# A nanobody against a gammaproteobacterial acyltransferase

Target acyltransferase: MEGQGNRLIIDQGCHLKGLVIEVLGNHCTLVIGKRVKNTGPGKLSCREAGTRLLIGDDSLLATGITMLTSDGHDIYDASGQRINAANDIVIGRRVWIGQEVMILKGAQIGDDCIIGARATVTGKIAATSIAVGNPAKAIRANITWHERLTFAARGPRPPADPQHDRP

Starting nanobody: EVQLVESGGGLVKPGGSLRLSCAASGFTVSDYTMAWFRQAPGKEREFVSAIYRHDVTLYVDSVKGRFTISRDNAKNSLYLQMNSLRAEDTAVYYCAADKYGSVMPDGIDYWGQGTLVTVSS

A model of the two together, with the target as the first chain:
Amino acid sequence: MEGQGNRLIIDQGCHLKGLVIEVLGNHCTLVIGKRVKNTGPGKLSCREAGTRLLIGDDSLLATGITMLTSDGHDIYDASGQRINAANDIVIGRRVWIGQEVMILKGAQIGDDCIIGARATVTGKIAATSIAVGNPAKAIRANITWHERLTFAARGPRPPADPQHDRP
Amino acid sequence: EVQLVESGGGLVKPGGSLRLSCAASGFTVSDYTMAWFRQAPGKEREFVSAIYRHDVTLYVDSVKGRFTISRDNAKNSLYLQMNSLRAEDTAVYYCAADKYGSVMPDGIDYWGQGTLVTVSS
Repeated sequence: MEGQGNRLIIDQGCHLKGLVIEVLGNHCTLVIGKRVKNTGPGKLSCREAGTRLLIGDDSLLATGITMLTSDGHDIYDASGQRINAANDIVIGRRVWIGQEVMILKGAQIGDDCIIGARATVTGKIAATSIAVGNPAKAIRANITWHERLTFAARGPRPPADPQHDRP
Repeated sequence: EVQLVESGGGLVKPGGSLRLSCAASGFTVSDYTMAWFRQAPGKEREFVSAIYRHDVTLYVDSVKGRFTISRDNAKNSLYLQMNSLRAEDTAVYYCAADKYGSVMPDGIDYWGQGTLVTVSS
């Protein structure tokens, strides 16, 4: 029964480098949406029966990112009840995941978010937010971002007026 | 004009079943992520289930194994089969559509009017 019904879907236009992808259990599903890119090695781990790890279209994953739907080992309270069940990860469209970010079970990241480098996401981040820290918290809302650097995306600027531009 | 019209709500005893329907007009359901949300009295609207492209489904933990989301592209409709209903499932259920697959209410493009489900002895 273990290892049946698992799905790995990598949609069109992705550019993926050095990702370690694990889909372990029964009826686990990992989806990488259209045109998702990563810039260096990372790990995506979808474990334990029935879990989902979903990455929306046009998202950008920096180097060293880690996503885990499971803690990898059971934790029990004093009464013998397991308290650390696996949970889904859902990442929206056009999310910029910074370098060495960790995204843990139950994380939900809305569309158009930026997750700052080395943040740890364990909960919900509302759409159009910049979130940082461990645990990650939104520090700004109602933002957008672009993949290309502004300097590289612009043509030549008009010459500066020497009198007004001098320090 | 985009419309989402829910139906199939009602009163049911614990352990019973209901099937909710959502008829969509003004857009094609296969182009969207379709979802169900619910709002219990005095609580915020919460995610219940979604169906993405490739028929990938997502469920909130409390309904896994009891509820089944599906869609019929020929009828431009979304469904939620609810089995083994519990008192805590009592809520107004909303059909939702989002181009980009949001599971948060603030990211949803279109909402239906809601249909009431009451689970009571």

The site spans several target strands and their adjoining loops. Target I9, V31, L54 and V90 offer nonpolar surface, among charged residues that include D11, K34, R52, D57, D88, R93 and D111. The binder approaches mainly through its CDR2 and CDR3 loops. Numbering is sequential along each chain and follows no antibody scheme, and all substitutions are in the binder.

The structures are computed, so every effect on binding is a prediction, not a measurement.

## 1. T33L, H54D, L58F and Y100G

With T33L, H54D, L58F and Y100G, the modelled interface deteriorates sharply from the start. Originally, binder H54 touches target R7 and I9, binder L58 meets target R52 and D88, and binder Y100 rests on target R93, while binder T33 has no lasting partner. The mutant cannot be placed reliably, and no single substitution can be blamed.

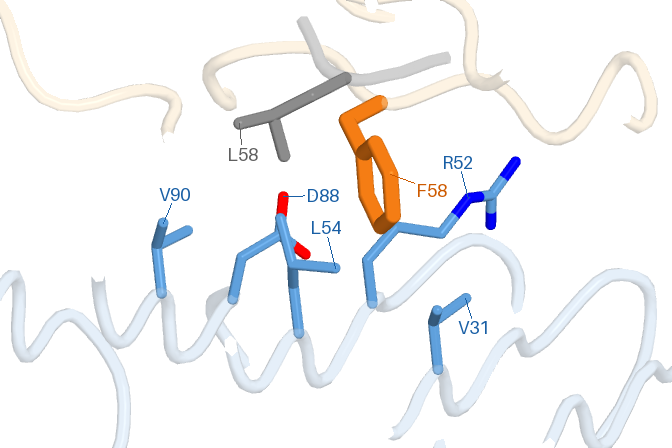
L58F near target R52, L54 and D88, with the old side chain gray, the new one orange and target residues blue. Dashes in these pictures mark polar contacts in a single prediction; the text counts only contacts that most of the models share.

## 2. Y100H

Y100H is expected to enhance affinity, making this the best design so far. Histidine lies against target R93 as tyrosine did, and binder D61 moves near the like-charged target D88. These contacts do not explain the gain.

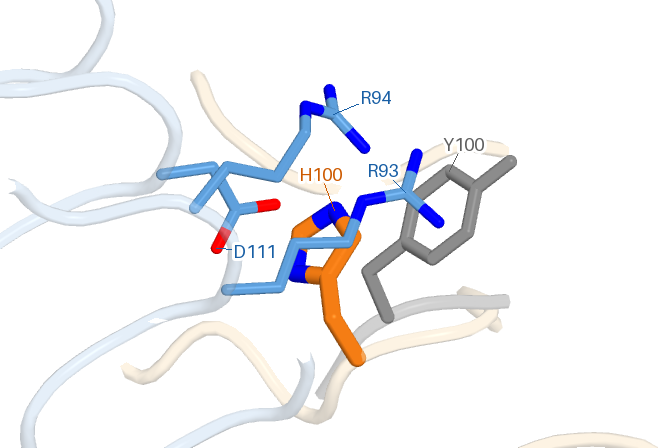
Y100H beside target R93, R94 and D111.

## 3. Y52P, R53I, H54D and Y59I

Combining Y52P, R53I, H54D and Y59I is expected to reduce affinity greatly. Beforehand, binder Y52 covers target L54, binder R53 forms salt bridges with target D11 and D57, and binder Y59 grazes target D88. No dependable pose emerges. Removing a positive charge and adding a negative one near these aspartates may contribute.

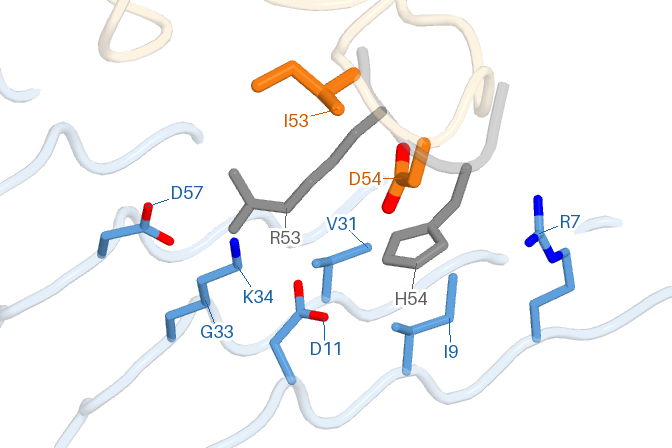
H54D and R53I overlaid on the earlier pose, near target I9, D11 and D57.

## 4. Y52F, R53K, T57L and L58F

The modelled interface deteriorates severely with Y52F, R53K, T57L and L58F. In the best design so far, binder T57 makes a backbone hydrogen bond with target R52, and binder L58 nestles among target R52, L54, D88 and V90. Although the charges are unchanged, the mutant finds no convincing placement, which suggests that side-chain shape also matters.

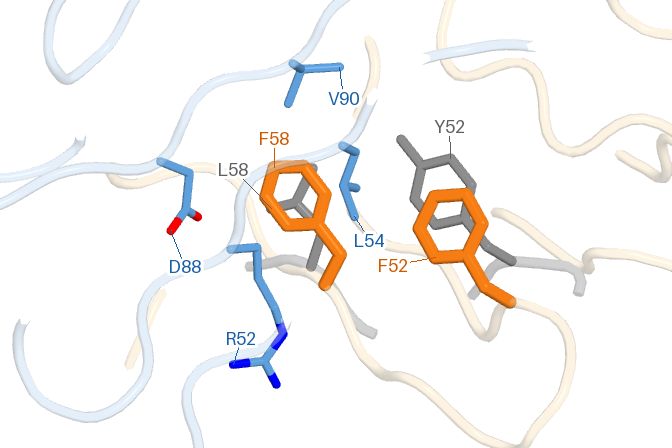
L58F and Y52F with target R52, L54, D88 and V90.

## 5. Y52F, R53E, Y59I and G101Y

Together, Y52F, R53E, Y59I and G101Y are expected to reduce affinity. Binder E53 pairs with target K34, but gives up arginine's salt bridges and faces the negative target D11. Binder K64 also loses its bridge to target D88. Binder F52 still covers target L54 and binder Y101 reaches target I55 and G56, but their separate effects are unknown.

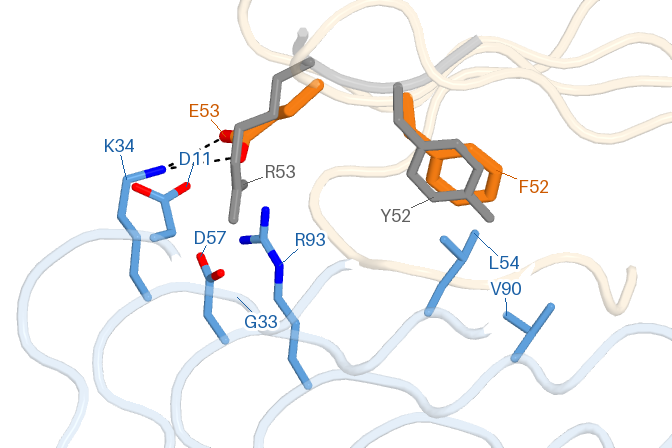
R53E and Y52F with target D11, K34, L54 and D57.

## 6. D55L

On substitution D55L, the modelled interface deteriorates. The aspartate only brushes target R7, and leucine finds no stable partner. The cost may be indirect: binder R53 loses its packing against target K34 and binder V56 leaves target V31, although binder H100 gains a hydrogen bond to target R93.

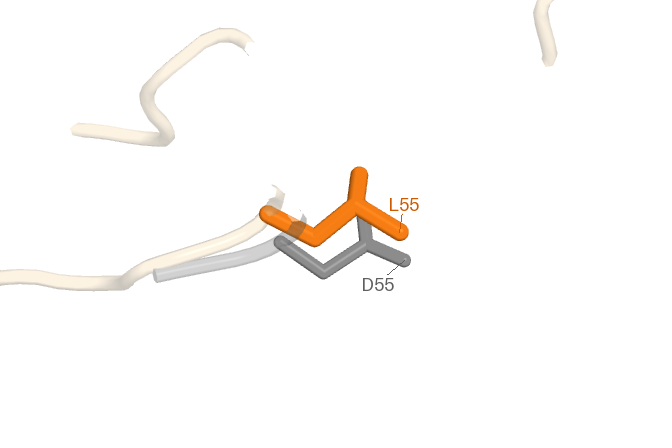
D55L, with no target residue close enough to be drawn.

## 7. R53K

Reduced affinity is expected from R53K. Lysine keeps the salt bridge to target D11 but loses the one to target D57, and sits near the positive target K34. Arginine's broad guanidinium group probably spans the aspartates in a way that a lone amino group cannot.

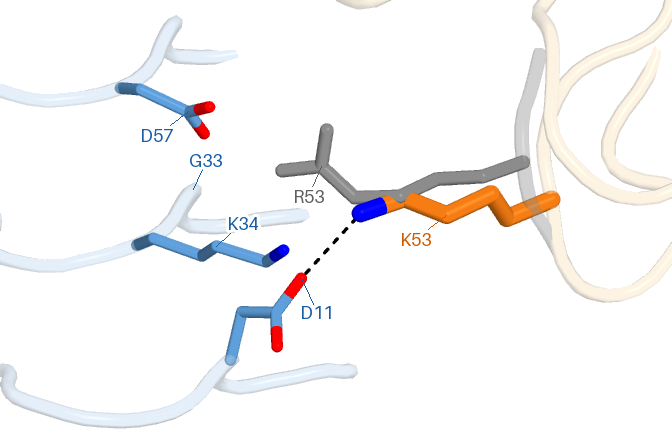
R53K among target D11, K34 and D57.

## 8. R53M, H54L, T57S and V103I

In the mutant carrying R53M, H54L, T57S and V103I, the modelled interface deteriorates greatly. The substitutions alter CDR2 along with binder V103, which had rested against target V90 and Q108. Methionine cannot replace arginine's salt bridges, but the pose is too uncertain to establish a cause.

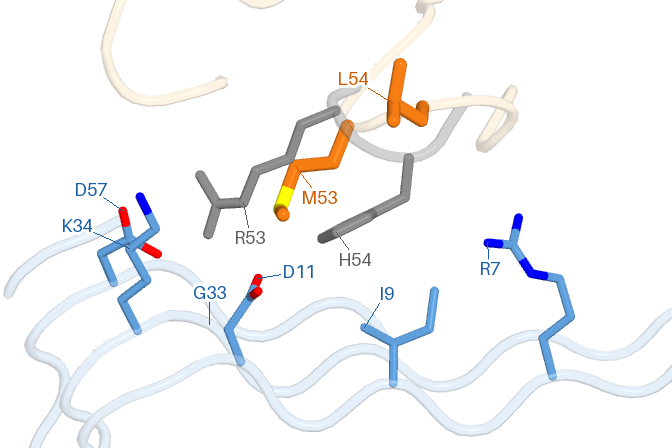
R53M and H54L overlaid on the earlier pose, near target R7, I9, D11 and D57.

## 9. V56E

V56E is expected to reduce affinity sharply. Valine sits against target T29 and V31, whereas glutamate leaves the binder without a reliable pose. A carboxylate on this largely nonpolar patch would probably shed water with little compensation.

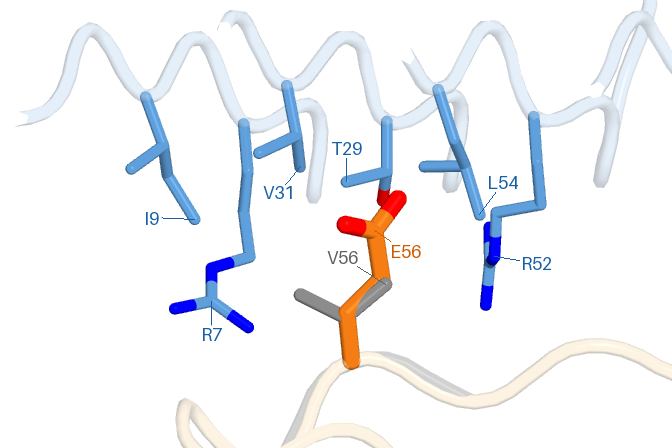
V56E overlaid on the earlier pose, near target T29, V31 and L54.

## 10. H54F

The modelled interface deteriorates with H54F. Phenylalanine preserves the backbone hydrogen bond with target R7 and the contact with target I9, so the local contacts offer no explanation. Farther away, binder V103 loses its packing on target V90, which may contribute.

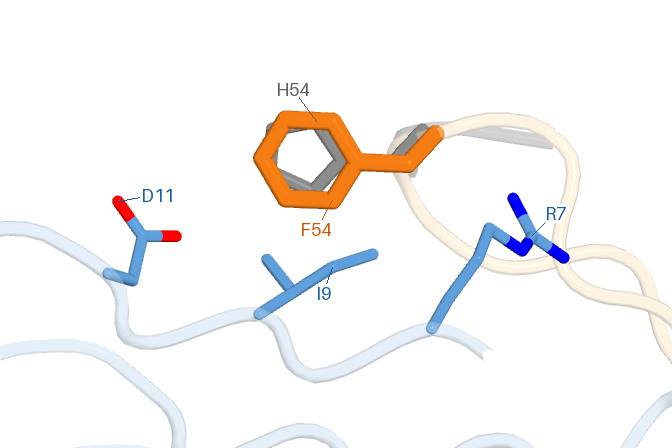
H54F beside target R7, I9 and D11.

## 11. Y52E, V56I, T57S and D106E

The set Y52E, V56I, T57S and D106E is expected to reduce affinity. The pose shifts: binder E52 loses tyrosine's contact with target L54, and binder L58 leaves target R52, D88 and V90. Binder I56 now meets target T29, R52 and L54, while binder S57 retains the backbone bond. Binder E106 hydrogen-bonds to the backbone of target D111 but approaches its negative charge. The new contacts apparently fail to repay the lost packing.

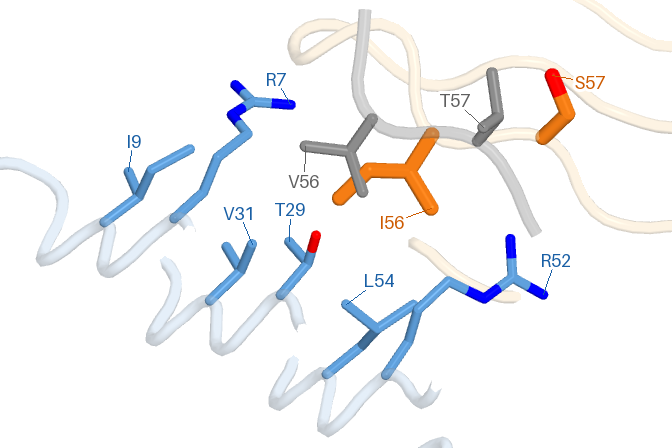
V56I and T57S with target T29, V31, R52 and L54.

## 12. Y52F, R53F, T57I and V103L

With Y52F, R53F, T57I and V103L, the modelled interface deteriorates steeply. No trustworthy pose remains. Phenylalanine at binder position 53 cannot form salt bridges with target D11 and D57, a plausible cause that this mutant does not isolate.

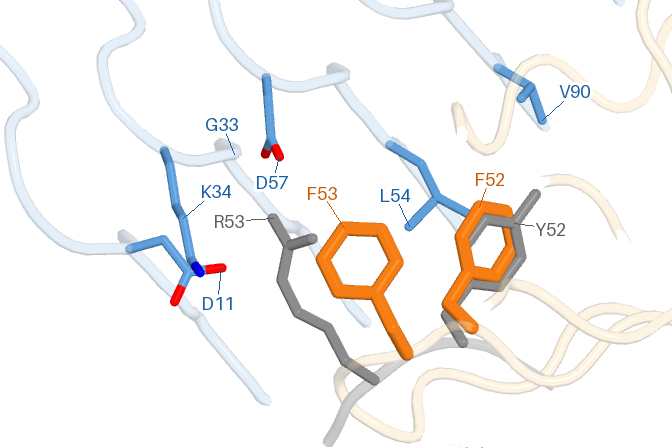
R53F and Y52F overlaid on the earlier pose, near target D11, L54 and D57.

## 13. R53H

R53H is expected to reduce affinity. A hydrogen bond to target D11 replaces the salt bridges to target D11 and D57. Shorter and mostly neutral, histidine seems to lack both the reach and the charge for this site.

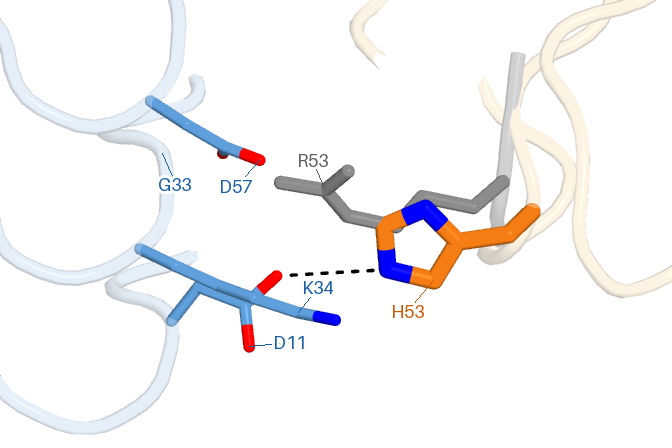
R53H among target D11, K34 and D57.

## 14. G101I

With G101I, the modelled interface improves greatly, and the substitution joins Y100H in the best design so far. Glycine has no persistent contact, whereas isoleucine settles against target L54 and V90. Binder H100 also gains a hydrogen bond to target R93. Burying this nonpolar strand surface probably outweighs the packing that CDR2 loses at target K34 and V31.

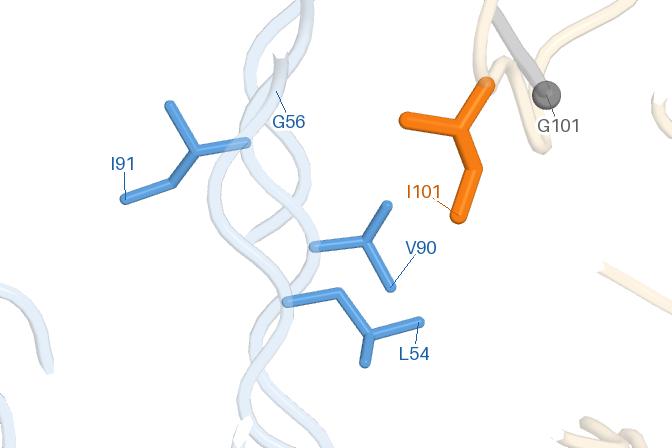
G101I beside target L54, G56, V90 and I91.

## 15. V103A

A large reduction in affinity is expected from V103A. Valine fits against target V90 and Q108, but alanine scarcely reaches the former. Binder I101 also loses contact with target V90, suggesting that these CDR3 side chains support each other. Binder V56 regains target V31, evidently too little to compensate.

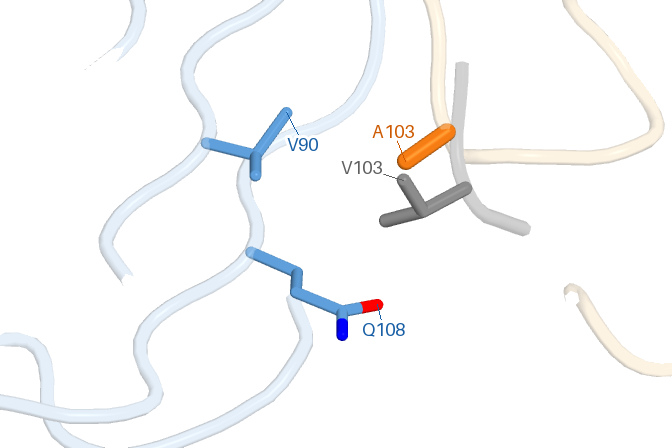
V103A beside target V90 and Q108.

## 16. D98T, H100Y, I101L and I108Y

The modelled interface improves with D98T, H100Y, I101L and I108Y, and all are carried forward. Binder T98 removes a negative charge near target D111, plausibly easing repulsion. Binder L101 still covers target L54 and V90, and the restored binder Y100 leans on target R93 without histidine's hydrogen bond. Binder position 108 has no lasting contact before or after. Elsewhere, binder R53 regains its packing on target K34, and binder M104 reaches target G110. The credit belongs to the group.

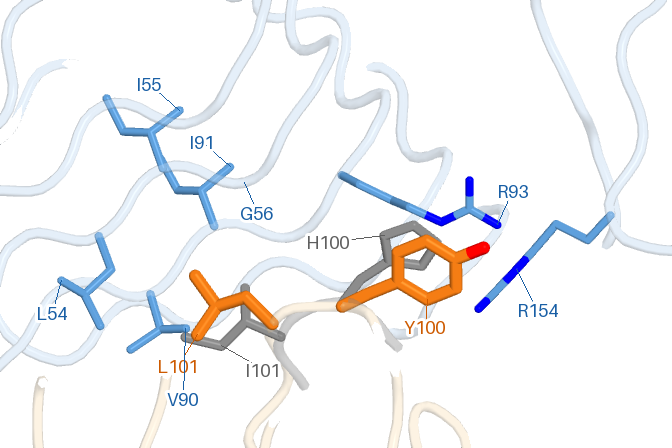
I101L and H100Y with target L54, V90 and R93.

## 17. V103Q

V103Q is expected to reduce affinity. Glutamine still touches target V90 and Q108, but its polar amide may suit that valine less well. Packing is also lost between binder M104 and target K124, and between binder R53 and target K34.

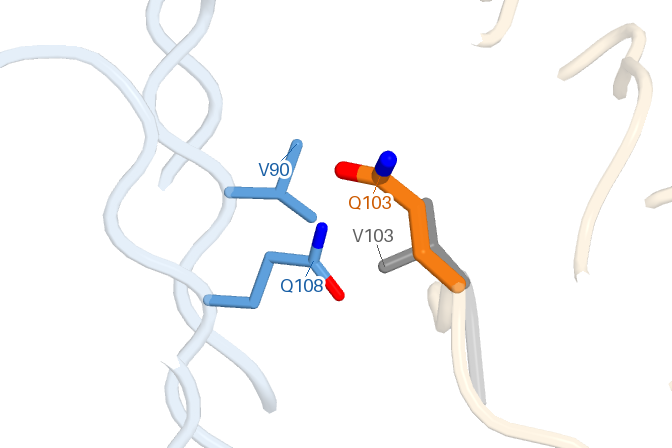
V103Q beside target V90 and Q108.

## The resulting design

Mutant 16 is the best overall: EVQLVESGGGLVKPGGSLRLSCAASGFTVSDYTMAWFRQAPGKEREFVSAIYRHDVTLYVDSVKGRFTISRDNAKNSLYLQMNSLRAEDTAVYYCAATKYLSVMPDGYDYWGQGTLVTVSS

It differs from the start by D98T, G101L and I108Y. Its interface is modelled with confidence, and its predicted affinity is greatly enhanced.

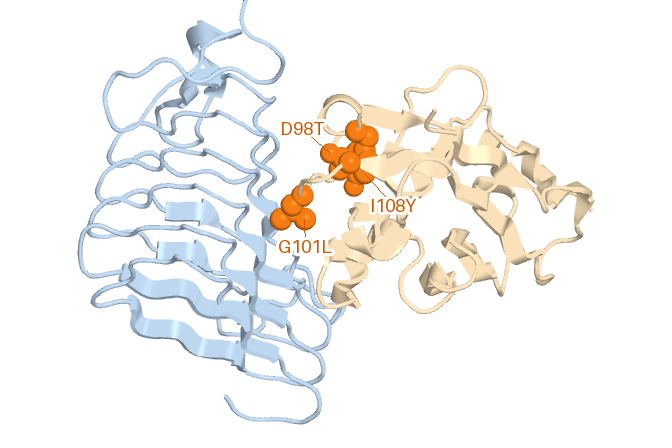
The whole final complex, with the target pale blue, the binder pale orange and side chains that differ from the start as orange spheres.

## What this target wants from a binder

In CDR3, the predictions favor aliphatic side chains: leucine or isoleucine at binder position 101 over target L54 and V90, and valine at 103 against target V90 and Q108. Binder M104 extends this packing, and either tyrosine or histidine at 100 can rest on target R93. A neutral residue at 98 may help, though it is never tested alone.

In CDR2, they favor arginine at binder position 53 to bridge target D11 and D57, histidine over phenylalanine at 54, aspartate over leucine at 55, and valine over glutamate at 56. The final model also retains binder T57 hydrogen-bonded to target R52, binder L58 on the nonpolar strands, and framework K64 of the binder paired with target D88.

The changes to avoid, on these predictions, are replacing binder R53 even with lysine, placing a negative charge at 56, and making the side chain at 103 smaller or polar.